# Nanobody design review: a DUF2849 domain-containing protein

The target was a DUF2849 domain-containing protein from Gammaproteobacteria.

Target sequence: MKKLLVIRNQNNHYLGRHGEWLDGSHVSALFRTEHRDAALNELFETNIRDFDLRGEILECEIDKHGYPVVELINPIAAVPDAMPATERAGGEALADDNTAT

Starting nanobody, numbered sequentially rather than by an antibody scheme: QVQLQESGGGLVQAGDSLRLSCAASGRTFSTYWMGWFRQAPGKEREFVAASGLNTLYADSVKGRFTISRNNAKNTVYLQMNSLKPEDTAVYYCVALELQPTPNPRIWRLHFYWGQGTQVTVSS

A model of the two together, with the target as the first chain:
Amino acid sequence: MKKLLVIRNQNNHYLGRHGEWLDGSHVSALFRTEHRDAALNELFETNIRDFDLRGEILECEIDKHGYPVVELINPIAAVPDAMPATERAGGEALADDNTAT
Amino acid sequence: QVQLQESGGGLVQAGDSLRLSCAASGRTFSTYWMGWFRQAPGKEREFVAASGLNTLYADSVKGRFTISRNNAKNTVYLQMNSLKPEDTAVYYCVALELQPTPNPRIWRLHFYWGQGTQVTVSS
């Protein structure tokens, strides 16, 4: 049975394909591999760049499109220069919850 | 449990070479990563070099330091050439393994640390 392996840190963020930490809302951007040795190598290489990392390898189910099934535990707020239209509507700024998925 | 014993540290002059050794005991593993971190006074511990699936070096030591490994002896070596005063630090041997957790879908990286060996490079 094929499973995907992803890397998650102590903040419940997932490692991206380019070394960034992501909340998992865009699963196609995540580093993932079927191979335990590749996941170990990537976790170690990330840990040497970030000594305080408390990382783990998580075995995930695969969705119908071939992407890892992960939980969105700790959403990341969107970049402010993305000025969503809902921010203007209420007079007082609504929290931009769509950017914190 | 893994026990790590470093040797080969000392006081040298800038431009000299030293060779550090680290032997692992307590478990026989030919497959986990071994390597070196260092900590200078008043600074955070930093990565130096590691050997496992491949070989990795910190940018500050590339071309000067060479890591090698004898898996039959569970021993890793750090050949340090062209030493500089800024290489002065306690050098720690590390061994790394991927450990299971009670959740069978989650694995964590575990570090075993040696006691450290002092390297002092005078100008």

Every structure and outcome here is a computed prediction, not a laboratory measurement.

## CDR3 and CDR2 along the target helix

The first candidate made two replacements in the binder's CDR3: L to M at position 96 and F to K at position 111. L96 had packed against target F44, and F111 against target N47. With both applied, predicted binding was enhanced, and this candidate became the current lead. M96 reached both F44 and N47, while K111 hydrogen-bonded to N47 and to the backbone of the target's loop residues F51 and L53. Lysine's flexible chain and terminal amine probably suited this polar spot, though neither replacement was tested alone.

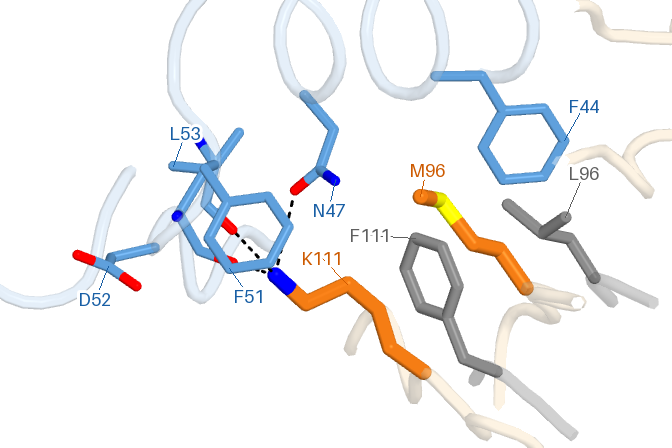
F to K at position 111 and L to M at position 96 beside target F44, N47, F51 and L53, with old side chains gray, new ones orange and target residues blue. The close-ups each come from a single predicted structure, whose polar contacts are dashed; the text goes by what most predictions agree on, which may be fewer bonds.

Next came L to V at position 53 in CDR2, where the binder's leucine lay against target D37 and N41. The variant's modelled engagement with the target remained about steady, and the lead was unchanged. Valine kept only the N41 contact, suggesting that the reach to D37 contributed little.

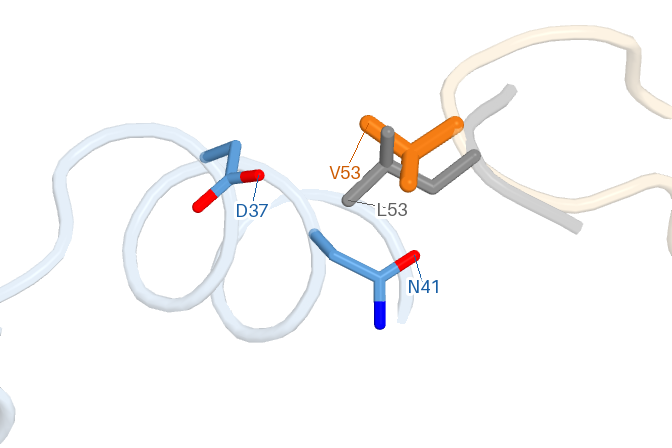
L to V at position 53, with target D37 and N41.

Another candidate paired L to I at position 56 in CDR2 with R to N at position 108 in CDR3. L56 had rested on target E45, and R108 had formed a salt bridge with target E56. The pair's predicted affinity trailed that of the current lead, so it was dropped. I56 still met E45, but N108 only grazed target G55 and E56. The missing charge pair was the likelier cost.

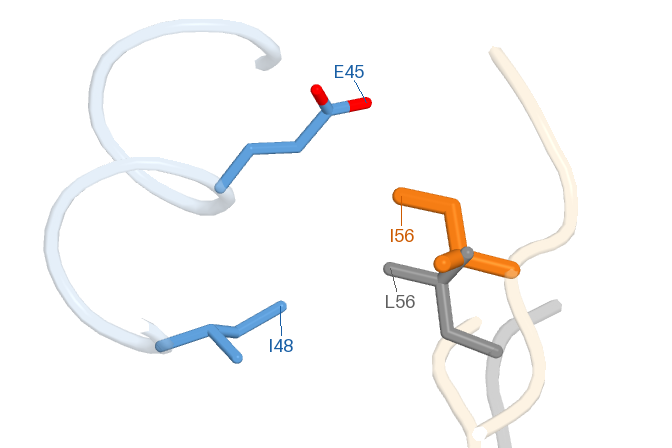
L to I at position 56, with target E45 and I48.

Two CDR3 replacements followed: M to W at position 96 and I to Y at position 106. M96 had contacted target F44 and N47, and I106 target E56 and L58. The resulting complex was predicted to be far less stable, and both were discarded. W96 kept F44 and hydrogen-bonded to N47, while the binder's K111 lost its own bond to N47. Y106 lay on target R8 and L58 instead. Either large ring may have disturbed the fit of the loop.

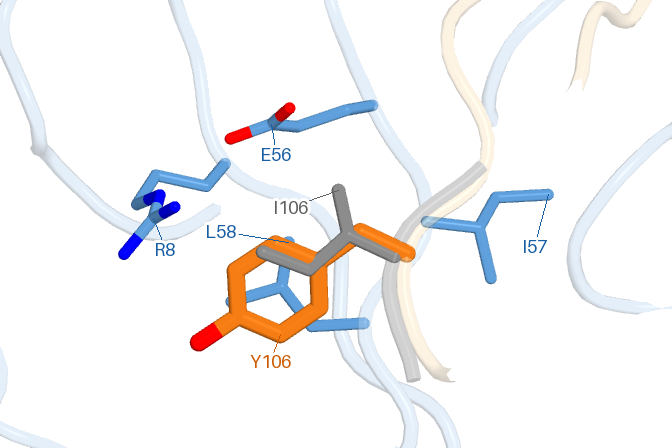
I to Y at position 106, with target R8, E56 and L58.

## CDR1 and CDR2 around target N41 and F44

In CDR1, T to R at position 31 was combined with Y to S at position 32. T31 had no consistent target contact, and Y32 only brushed target F44. With these applied, binding was expected to be roughly maintained, and the lead stood. Neither new residue held a contact, so both positions appeared peripheral.

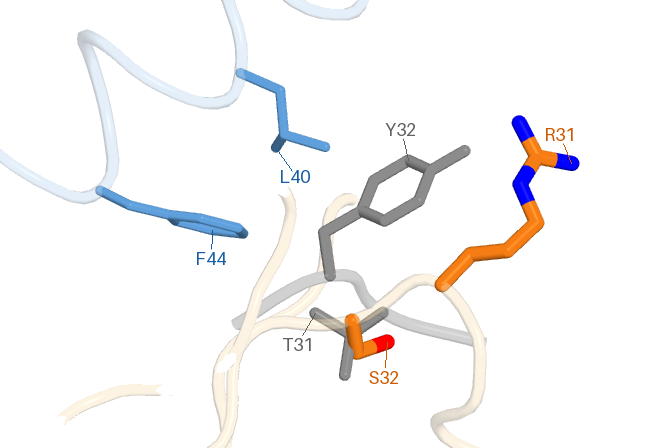
T to R at position 31 and Y to S at position 32, with target L40 and F44.

The replacement N to S at position 54 changed a CDR2 residue that only skimmed target N41 and E45. Computed engagement stayed at about the same level, and asparagine was retained. Serine still brushed N41; exchanging small polar side chains at the rim probably altered little.

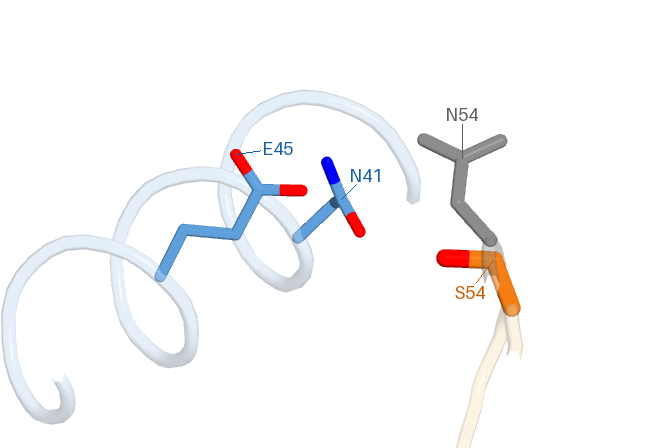
N to S at position 54, with target N41 and E45.

The next candidate combined W to D at position 33 in CDR1 with M back to L at position 96. W33 had covered target F44 and I48, and M96 had spanned F44 and N47. Its modelled affinity fell short of the current lead's, and it was set aside. Each new residue contacted only F44, and the binder's L109 lost its packing there. A carboxylate beside a hydrophobic patch on an acidic helix was a plausible liability, but methionine's lost reach could also have mattered.

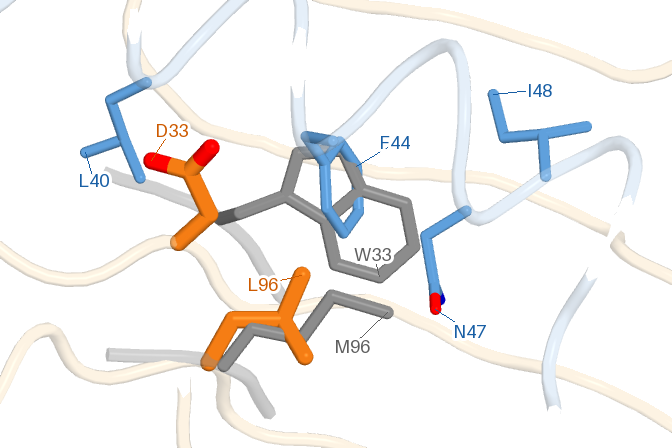
W to D at position 33 and M to L at position 96, with target F44, N47 and I48.

Position 32, with its marginal contact to target F44, was then changed alone, from Y to K. The predicted complex was about equally stable, and the lead did not change. K32 found no lasting partner and the binder's W33 slipped off target I48, neither apparently mattering much.

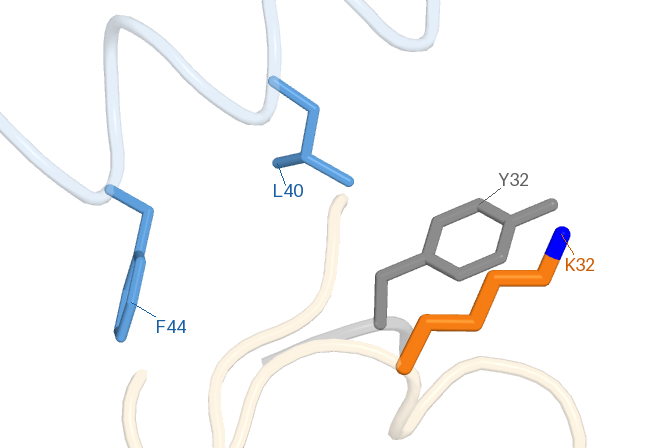
Y to K at position 32, with target L40 and F44.

## CDR3 between the target's helix and strand

One candidate carried only L to Q at position 109. This CDR3 leucine had packed against target L43, F44 and G55, with a backbone-to-backbone hydrogen bond to G55. With glutamine there, predicted binding was enhanced, and the candidate became the current lead.

Q109 gave up F44 but kept L43 and the G55 contacts, and added packing on target L53 and R54. It also formed new hydrogen bonds to N47 and to the target backbone at L53 and G55. The site had looked hydrophobic, yet it was lined with polar groups that leucine's side chain could not satisfy. An amide on a chain of similar size probably served both needs.

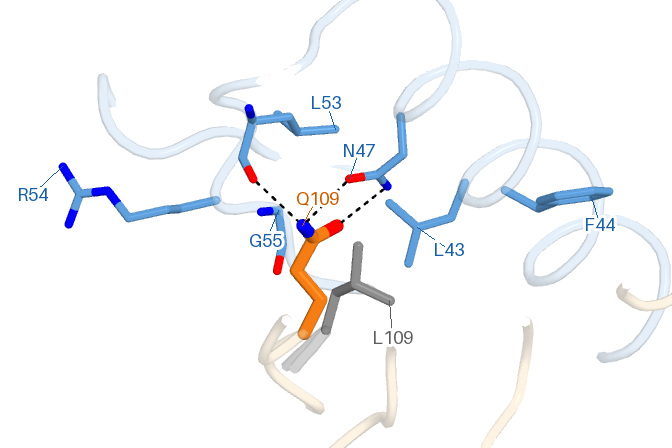
L to Q at position 109, with target L43, N47, L53, R54 and G55.

A to L at position 50 in CDR2 was then tried with K to Y at position 111. A50 had no persistent contact, whereas K111 bonded to target N47 and the backbone of target F51 and L53. Engagement was predicted to fade sharply, and the pair was rejected. L50 reached target F44 and Y111 kept a bond to N47, but the backbone bonds from position 111 vanished, as did binder Q109's bond to target L53. Losing that network may have outweighed the added packing, although crowding at position 50 was also possible.

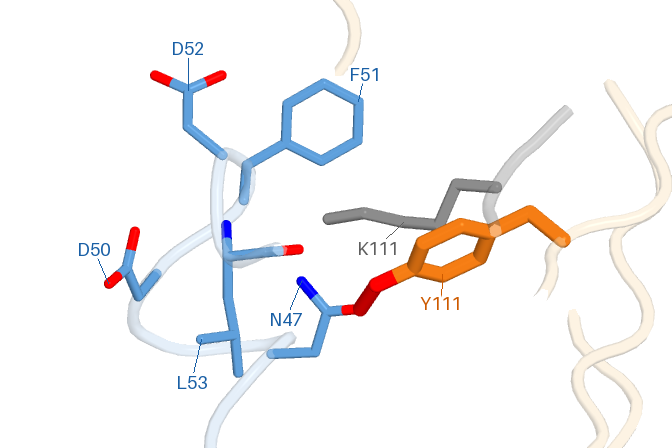
K to Y at position 111, with target N47, F51 and L53.

Another candidate joined R to T at position 108 with K to L at position 111, replacing the residues that made the salt bridge to target E56 and hydrogen bonds to target N47 and the adjoining loop. Its computed affinity lay far below the current lead's, and it went no further. T108 hardly reached G55 and E56, L111 only grazed N47, and binder Q109 again lost its bond to target L53. Removing two polar anchors together was the likely cause.

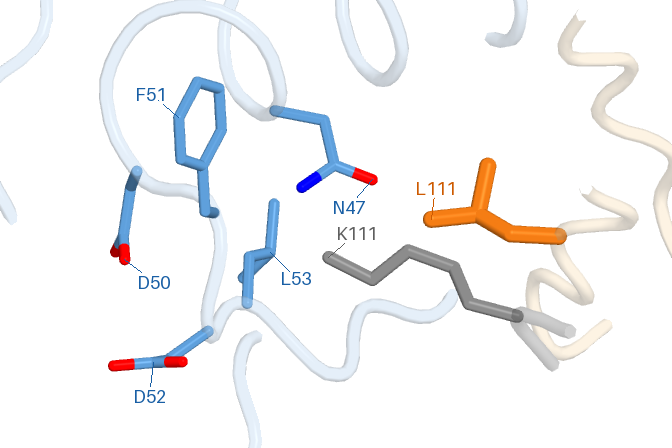
K to L at position 111, with target N47, F51 and L53.

K to L at position 111 was also paired with N to G at position 54. K111 had held the same hydrogen bonds, and N54 sat loosely by target N41 and E45. This complex was modelled as less stable, so the lead was kept. G54 made no regular contact, and L111 again scarcely met N47. Since position 54 had tolerated serine, the lost lysine was the stronger suspect. The larger drop in the preceding candidate hinted that R108 mattered too.

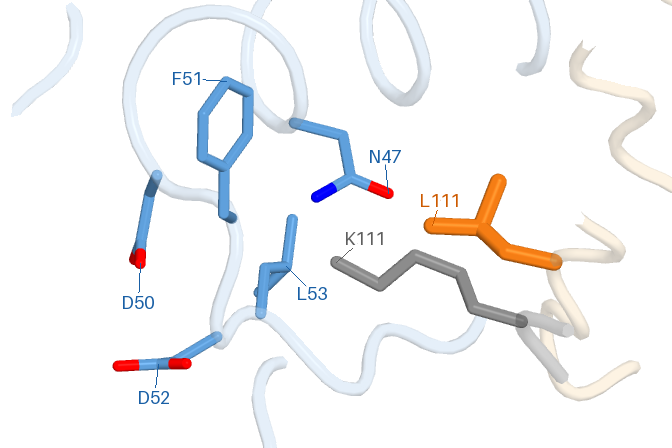
K to L at position 111, with target N47 and loop residues D50 to L53.

## CDR1 and CDR2 facing target D37 to E45

W to Q at position 33 came with N to W at position 54. In the current lead, W33 packed on target F44, and N54 lightly touched target N41 and E45. With both applied, expected binding was greatly reduced, and neither was kept. Q33 contacted target L40 and F44, while W54 gained no real packing for its bulk. The contacts did not explain so large a loss.

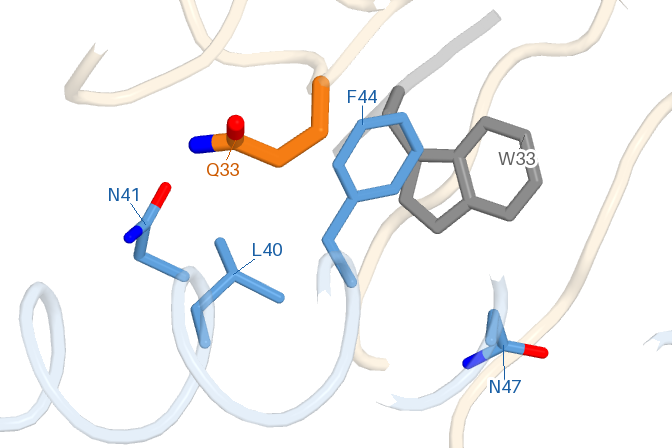
W to Q at position 33, with target L40 and F44.

The following candidate combined W to P at position 33 with G to Y at position 52 in CDR2. W33 had lain on target F44, and G52 had no stable contact. Its modelled engagement intensified, making it the current lead.

P33 packed on target L40 and F44, and Y52 covered target D37, L40 and N41. The backbone of binder L53 gained a hydrogen bond to N41, while binder M96 reached L40 and binder L98 reached target R36. Compact, nonpolar proline may have left room for tyrosine's ring to lie along the helix, but the two contributions could not be separated.

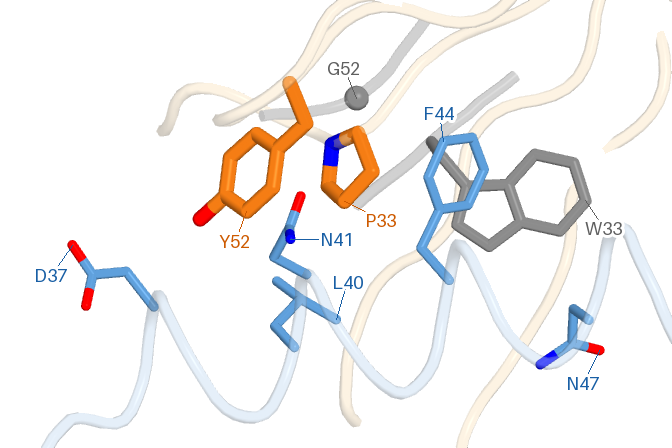
W to P at position 33 and G to Y at position 52, with target D37, L40, N41 and F44.

L to S at position 56 shortened the binder side chain resting on target E45. The predicted affinity trailed the current lead's, so leucine stayed. S56 made only glancing contact with E45 and I48, and packing was lost between binder M96 and target L40 and between binder R108 and target E56. Binder N54 gained a bond to N41 and binder I106 met target L58, evidently without compensating. Serine was probably too small to cover this part of the helix.

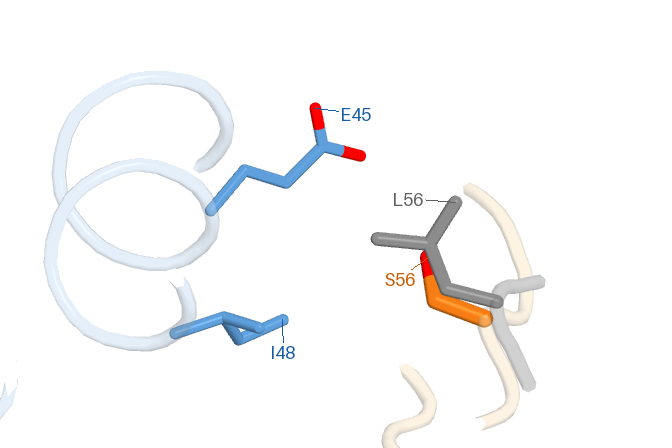
L to S at position 56, with target E45 and I48.

## CDR3 on the target strand, and the helix contacts

M to I at position 34 in CDR1 accompanied W to Y at position 107 in CDR3. M34 had only brushed target F44; W107 had packed on target R36 and made a backbone-to-backbone bond with target I57. The computed complex was about as stable as before, and the lead remained. I34 stayed marginal, and Y107 lost R36 but preserved the I57 bond. The backbone pairing may therefore have mattered more than ring size.

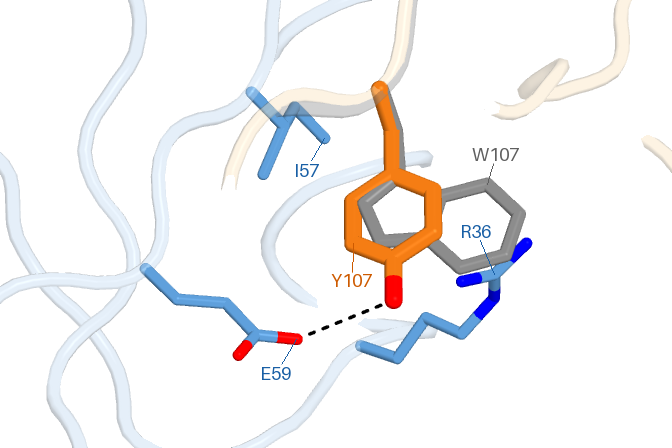
W to Y at position 107, with target R36, I57 and E59.

L to F at position 53 was combined with I to L at position 106. The binder's L53 had packed on target D37 and N41, its backbone bonding to N41, and I106 had lain on target E56. With these applied, predicted binding was much reduced, and both were declined. F53 kept the packing but lost the hydrogen bond. L106 contacted E56 and L58, while binder M96 and R108 lost their packing on target L40 and E56, respectively. The ring may have shifted CDR2, or isoleucine's branching may have better suited the extended CDR3 backbone.

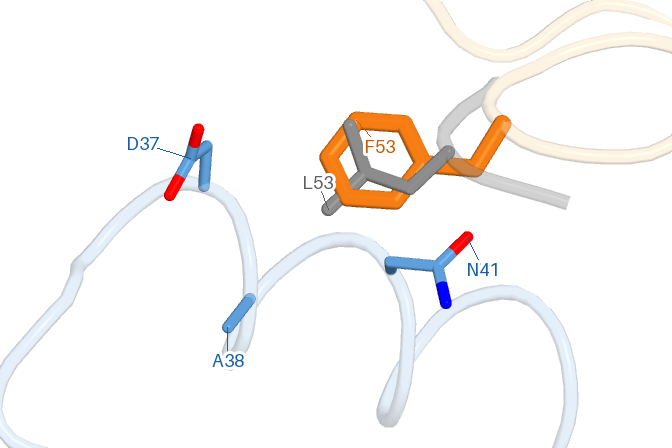
L to F at position 53, with target D37, A38 and N41.

## What the predictions favor against this target

The best design overall carried P33, Y52, M96, Q109 and K111. It was predicted to bind far better than the starting nanobody, with a confidently modelled interface.

Final sequence: QVQLQESGGGLVQAGDSLRLSCAASGRTFSTYPMGWFRQAPGKEREFVAASYLNTLYADSVKGRFTISRNNAKNTVYLQMNSLKPEDTAVYYCVAMELQPTPNPRIWRQHKYWGQGTQVTVSS

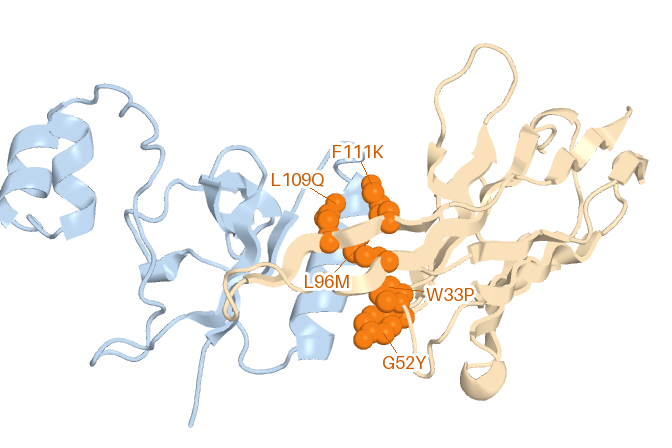
The whole final complex, with the target pale blue, the binder pale orange and side chains that differ from the start as orange spheres.

On the target's helix, the predictions favored close packing over L40, L43 and F44. The binder supplied it with compact P33, aromatic Y52 and flexible M96, flanked by leucines at 53, 56 and 98. Framework residues F37, R45 and W113 covered target F51, and framework F47 met target I48; none of these was varied.

Around target N47 and the backbone from F51 to G55, the predictions favored long hydrogen-bond donors. Binder Q109 was the one gain isolated by a single replacement, and every candidate that removed K111 fared worse. Along the strand, they favored keeping binder R108 against target E56, and the backbone bonds from binder positions 105 and 107 to target E59 and I57.

Binder positions 31, 32 and 34 tolerated the changes tried, as did valine at 53, serine at 54 and tyrosine at 107. The predictions argued against serine at 56 and, from paired replacements only, against leucine or tyrosine at 111, short neutral residues at 108, aspartate or glutamine at 33, added bulk at 50, 53, 54 or 96, and replacing I106.